Target, the carrier domain-containing protein from Saccharophagus degradans: MSEEIKEVVAEIFIEVFEWDTLPPVESIDQSTISNWDSMKQLSLVTAIESEFEIAFSLDTAIAITSFNKAVEAVVAHLA

Starting nanobody binder, numbered sequentially along the chain: QVQLQESGGGLVQAGGSLRLSCAASGSPVSTNPFGWYRQAPGKEREFVAGIGILGSTNYADSVKGRFTISRDNAKNTVYLQMNSLKPEDTAVYYCAVLKRSRGASWIPSESDAEYWGQGTQVTVSS

All structures, and the effect of every substitution, are inferred from computational predictions rather than measured.

## Trial 1

T31D+R100Q+G103F alters CDR1 and CDR3. In the starting design, the first incumbent, binder Thr31 rests on target Ile14 and Thr21, Arg100 contacts target Glu11 and forms a salt bridge with Glu15, and Gly103 makes a backbone hydrogen bond to target Glu51.

With these substitutions applied, predicted binding is greatly reduced. The variant cannot be placed reliably, but adding a carboxylate while removing an arginine plausibly suits this acidic target poorly.

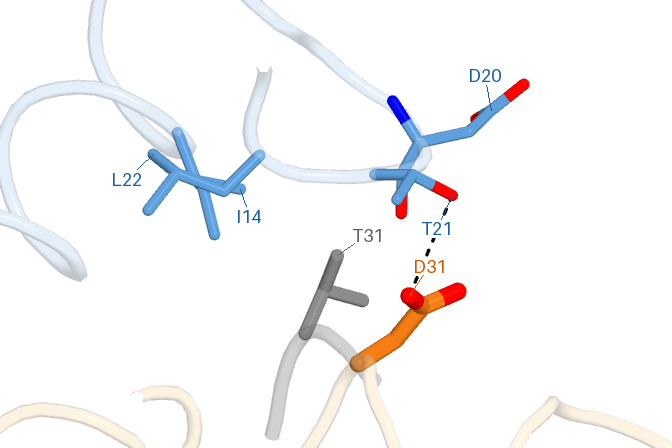
T31D near target Ile14, Asp20 and Thr21, with the old side chain gray, the new one orange and target residues blue. Each close-up shows one of several predicted models, with close polar atoms joined by dashes; only those that persist from model to model count as bonds in the text.

## Trial 2

R100Y+G103P+W106F replaces the binder residues that meet target Glu11 and Glu15, Glu51, and Glu4, respectively.

With these installed, the nanobody is expected to prove an inferior binder. Tyr100 lies against target Glu11, Ile12 and Glu51, Pro103 grazes target Glu4, and Phe106 has no stable partner. The salt bridges from binder positions 100 and 102 vanish, which may explain the decline.

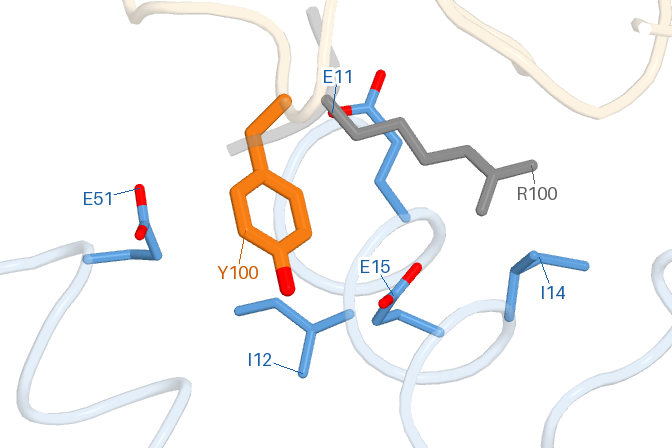
R100Y among target Glu11, Ile12, Glu15 and Glu51.

## Trial 3

G52R+I53V changes CDR2. Binder Gly52 only brushes target Glu7, while Ile53 makes a backbone hydrogen bond to that residue and contacts target Ala10, Glu11 and Ile14.

Against the target, this variant is predicted to perform better than the incumbent, and replaces it. Arg52 lies along target Glu7 and takes over the salt bridge to target Glu11 from binder Arg102. Val53 keeps the isoleucine's contacts except target Ala10. A cation between two glutamates is chemically reasonable, but either substitution could be responsible.

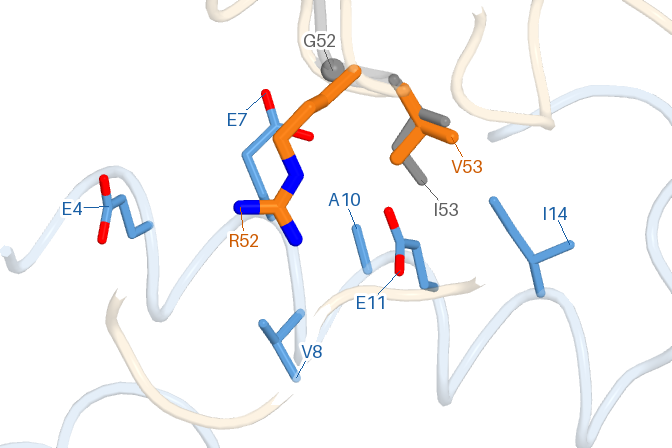
G52R+I53V beside target Glu7, Ala10, Glu11 and Ile14.

## Trial 4

T31R+G103R introduces two arginines. Binder Thr31 sits against target Ile14, Asp20, Thr21 and Leu22, and Gly103 now only skims target Val8, Glu51 and Phe52.

As a result of the pair, computed affinity decreases sharply. No dependable binding mode emerges, which suggests that positive charge is not welcome everywhere on this acidic surface.

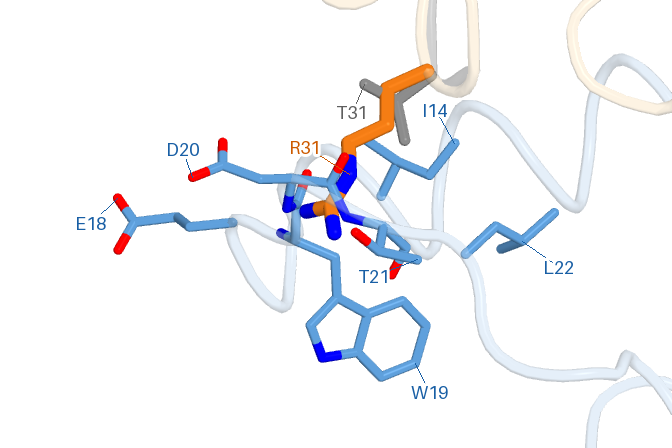
T31R, overlaid on the incumbent's pose, near target Ile14, Asp20, Thr21 and Leu22.

## Trial 5

T31D+R102M changes binder Thr31, seated between target Ile14 and the Asp20 loop, and Arg102, in marginal contact with target Glu51.

Swapping these in yields a much weaker binder in the prediction, with no well-defined pose. Asp31 might be repelled by target Asp20, although the lost arginine could also contribute.

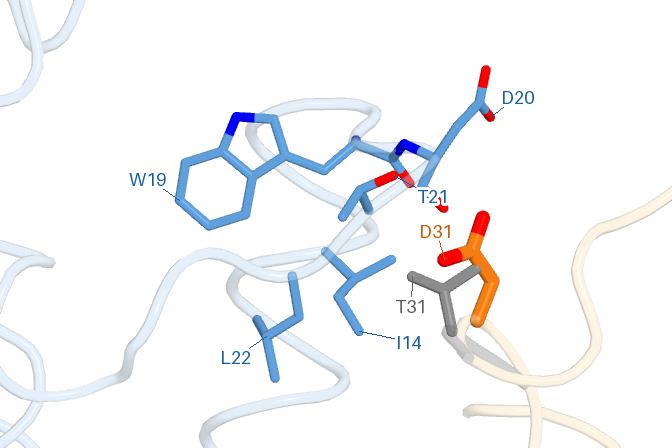
T31D, overlaid on the incumbent's pose, near target Ile14, Asp20 and Thr21.

## Trial 6

R52Y+V53L+R102K replaces binder Arg52, paired with target Glu11; Val53, resting on target Glu11 and Ile14; and Arg102, at the edge of target Glu51.

Versus the incumbent, the variant is predicted to be by far the weaker binder. Its placement is uncertain. An aromatic ring beside a longer aliphatic side chain may fit poorly where CDR2 approaches the target helix.

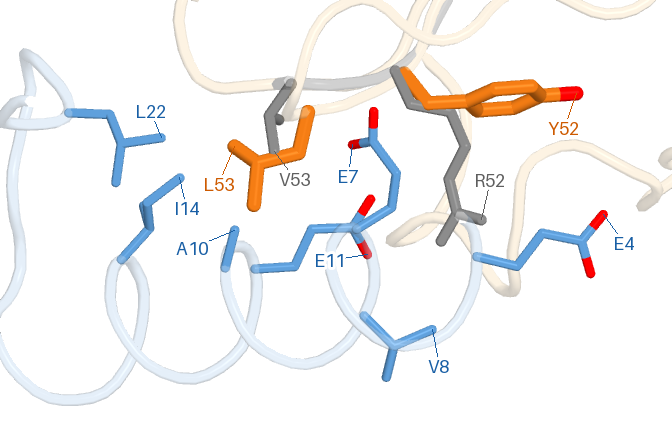
R52Y+V53L, superposed on the incumbent's pose, with target Glu7, Glu11 and Ile14.

## Trial 7

V53P+S56Y alters two binder residues that make backbone hydrogen bonds to target Glu7. Ser56 also bonds to it through its hydroxyl.

With both applied, modelled binding is reduced. Pro53 still contacts target Glu11 and Ile14 but, lacking an amide hydrogen, loses its bond to Glu7. Tyr56 retains the backbone bond but not the side-chain one. The thinner network probably outweighs a new contact between binder Leu54 and target Leu22.

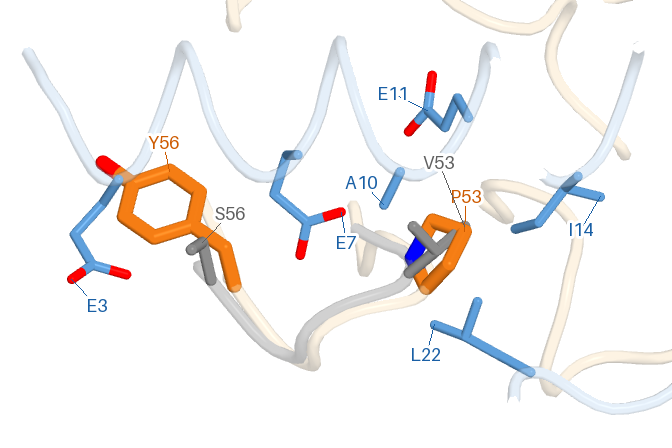
V53P+S56Y around target Glu7, Glu11 and Ile14.

## Trial 8

S56D+S101G+A104V changes binder Ser56, bonded to target Glu7, and two lightly engaged residues: Ser101, near target Val8, Glu11 and Glu51, and Ala104, near target Glu4, Ile5 and Phe52.

With these installed, the nanobody is expected to be a roughly equivalent binder, so the incumbent stays. Asp56 loses the side-chain bond to target Glu7, Gly101 gains a backbone bond to target Glu11, and Val104 settles more firmly against the alanine's neighbours. These changes may offset one another.

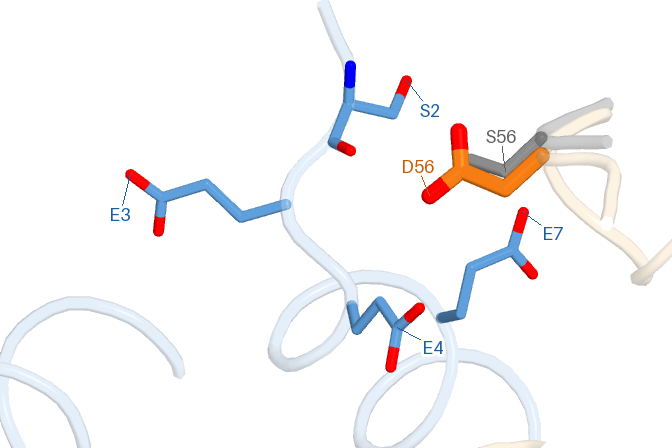
S56D near target Glu3, Glu4 and Glu7.

## Trial 9

R52G+A104S+W106Y reverts binder Arg52, which engages target Glu7 and Glu11. Binder Ala104 touches the target only lightly, and Trp106 has no persistent contact.

Against the target, the variant is predicted to perform about on par with the incumbent, which is retained. The salt bridge disappears, and Ser104 and Tyr106 add little contact, but binder Val53 and Leu54 gain packing with target Ala10 and Leu22, respectively. Arg52 thus appears dispensable here, perhaps because that packing compensates.

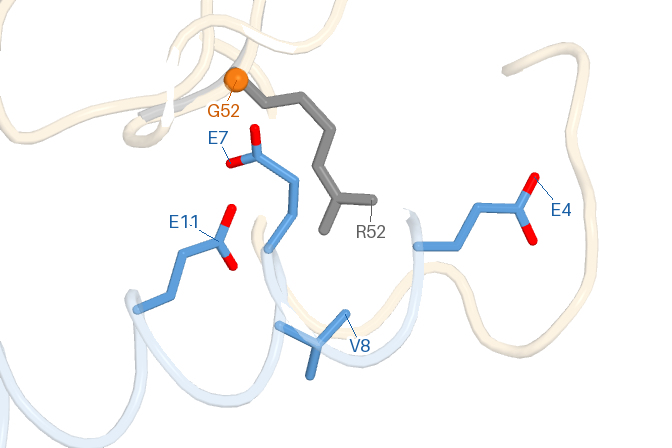
R52G beside target Glu7 and Glu11.

## Trial 10

P28V+L54F replaces binder Pro28, which grazes target Asp20, and Leu54, which lies on target Lys6, Glu7 and Ala10 and makes a backbone bond to Glu7.

As a result of the two substitutions, predicted affinity falls steeply. No reliable complex is obtained. Phenylalanine may be too bulky for the leucine's site, or CDR1 may depend on the proline's rigidity.

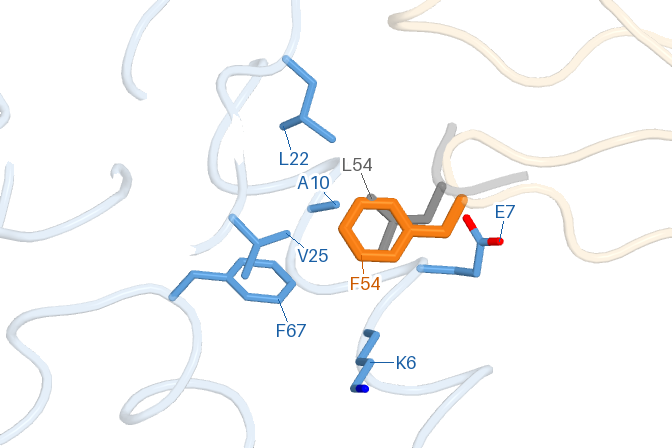
L54F among target Lys6, Glu7, Ala10 and Leu22.

## Trial 11

S30Y+L54N+S105D spans all three CDRs. Binder Ser30 skims target Asp20 and Thr21, Leu54 covers the target helix around Ala10, and Ser105 brushes target Glu4.

Swapping these in leaves a far weaker predicted binder with no settled orientation. Asparagine would forfeit the leucine's hydrophobic packing, and Asp105 could repel target Glu4, but the individual effects are unresolved.

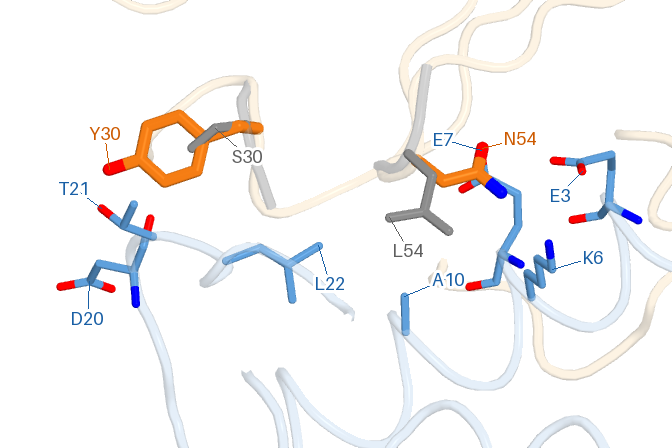
S30Y+L54N, overlaid on the incumbent's pose, with target Lys6, Glu7, Ala10, Asp20 and Thr21.

## Trial 12

T31L+R52G+S101P changes binder Thr31, against target Ile14 and the Asp20 loop; Arg52, paired with target Glu11; and Ser101, in slight contact with the same glutamate.

Versus the incumbent, the variant is computed to be much the weaker binder. It has no trustworthy pose. Because R52G is tolerated in trial 9, the cause more likely lies in the other substitutions or in the combination.

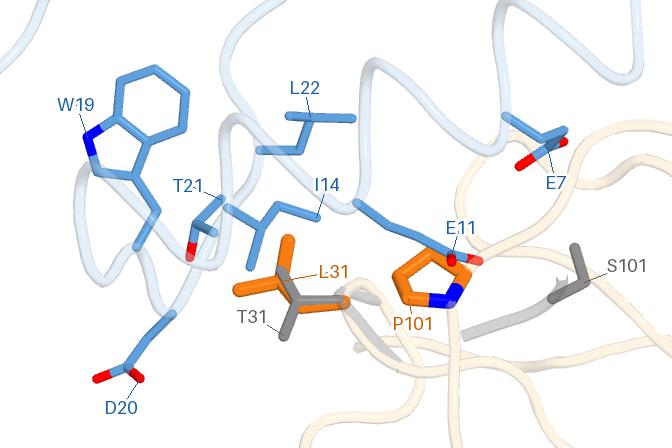
T31L+S101P, superposed on the incumbent's pose, with target Glu11, Ile14, Asp20 and Thr21.

## Trial 13

S56G+W106G removes two binder side chains. Ser56 hydrogen-bonds to target Glu7, whereas Trp106 has no steady partner on the target.

With both applied, binding is expected to be greatly reduced. The binder cannot be positioned with confidence. Trial 8 tolerates loss of the serine hydroxyl, so added loop flexibility from two glycines may matter more than that one bond.

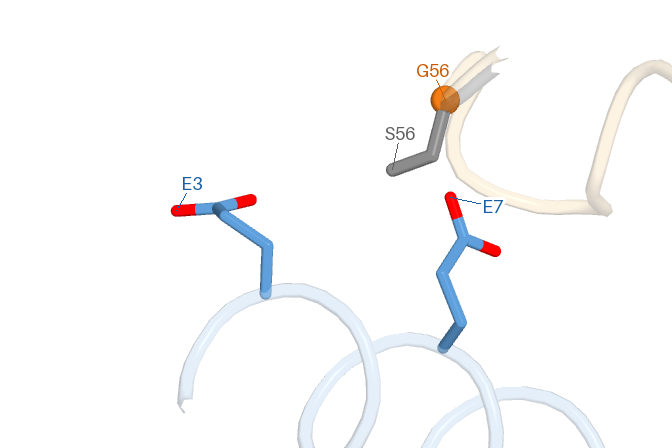
S56G, overlaid on the incumbent's pose, near target Glu3 and Glu7.

## Trial 14

P33T+G103F+A104R replaces three binder residues with only glancing contacts: Pro33 at target Glu11, Gly103 at target Val8, Glu51 and Phe52, and Ala104 at target Glu4, Ile5 and Phe52.

With these installed, the nanobody is predicted to be a superior binder and becomes the incumbent. Phe103 nestles against target Met1, Glu4, Ile5, Phe52 and Leu78 and makes a backbone bond to Glu51. Binder Thr33 and Arg104 remain peripheral, while Pro28 closes on target Asp20 and Arg102 forms a salt bridge with target Glu51.

Covering a hydrophobic patch is the likeliest benefit, though G103F is not tested alone. Its presence here suggests that the loss in trial 1 stems from the accompanying substitutions or the different background.

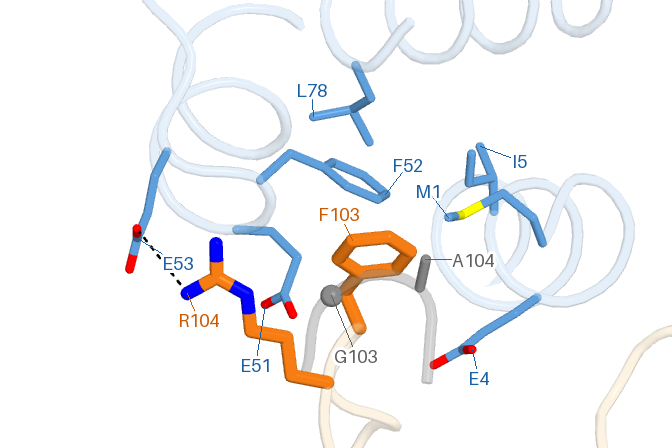
G103F+A104R with target Met1, Glu4, Ile5, Glu51, Phe52 and Leu78.

## Trial 15

T31L+S56Y changes binder Thr31, which contacts target Ile14, Asp20, Thr21 and Leu22, and Ser56, bonded to target Glu7.

Against the target, the variant is predicted to perform far worse than the incumbent. Leu31 keeps the same neighbours, Tyr56 loses the side-chain bond, and binder Pro28 loses its packing with target Asp20. Binder Thr33 gains a hydrogen bond to target Glu11, and Leu54 reaches target Val25. These contacts do not explain so large a loss, although both larger side chains may fit awkwardly.

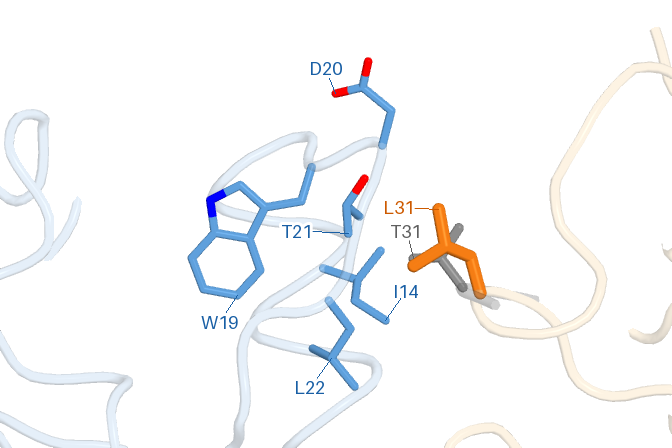
T31L against target Ile14, Asp20, Thr21 and Leu22.

## Trial 16

F34M+S101P+W106Y replaces binder Ser101, now bonded to target Glu11 through both backbone and side chain, and binder Phe34 and Trp106, neither in lasting contact with the target.

As a result of these substitutions, predicted affinity increases, and the variant becomes the incumbent. Pro101 only brushes target Glu11 and Glu51, Met34 and Tyr106 make no stable contact, and binder Thr31 loses its packing with target Leu22. The contacts do not account for the gain, which might reflect a stiffer CDR3 or altered internal packing.

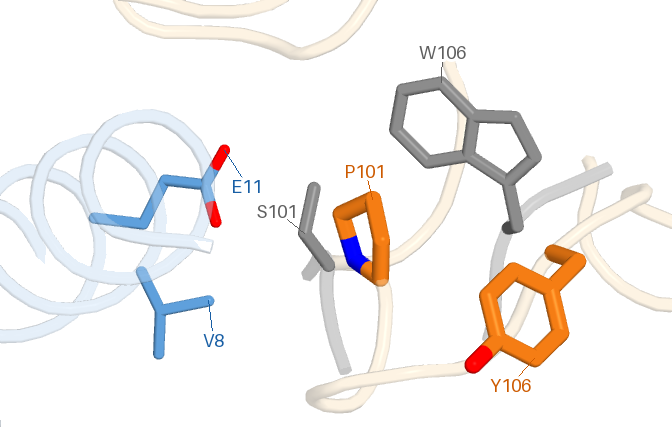
S101P+W106Y with target Val8 and Glu11.

## Final design and interface preferences

The best design carries P33T+F34M+G52R+I53V+S101P+G103F+A104R+W106Y, accumulated in trials 3, 14 and 16. It is predicted to bind far better than the starting design, with a confidently modelled interface.

Final sequence: QVQLQESGGGLVQAGGSLRLSCAASGSPVSTNTMGWYRQAPGKEREFVAGIRVLGSTNYADSVKGRFTISRDNAKNTVYLQMNSLKPEDTAVYYCAVLKRPRFRSYIPSESDAEYWGQGTQVTVSS

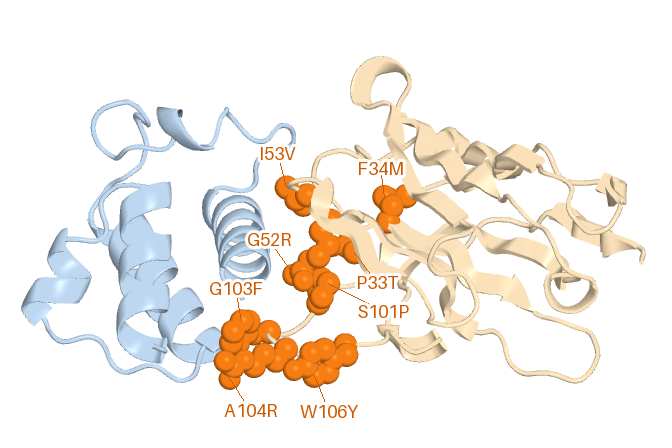
The whole final complex, with the target pale blue, the binder pale orange and side chains that differ from the start as orange spheres.

The predictions favor a binder whose CDR2 surrounds target Glu7 with backbone hydrogen bonds from positions 53 to 56. They prefer a compact aliphatic residue at 53, leucine at 54 and a small polar residue at 56. In CDR1, they favor Thr31 against target Ile14, Asp20 and Thr21, supported by Pro28 on target Asp20 and by Thr33 bonded to target Glu11.

In CDR3, the favored arrangement places an aromatic ring at 103 on target Ile5, Phe52 and Leu78, with cations matched to nearby glutamates. Binder Arg100 pairs with target Glu15 and Glu51, and Arg102 with target Glu51. The further salt bridge from binder Arg52 to target Glu11 appears optional.

The predictions disfavor variants that replace binder Thr31, Leu54 or Arg100, put proline or leucine at 53, or put tyrosine or glycine at 56. Because every trial combines substitutions, each of these preferences is an inference.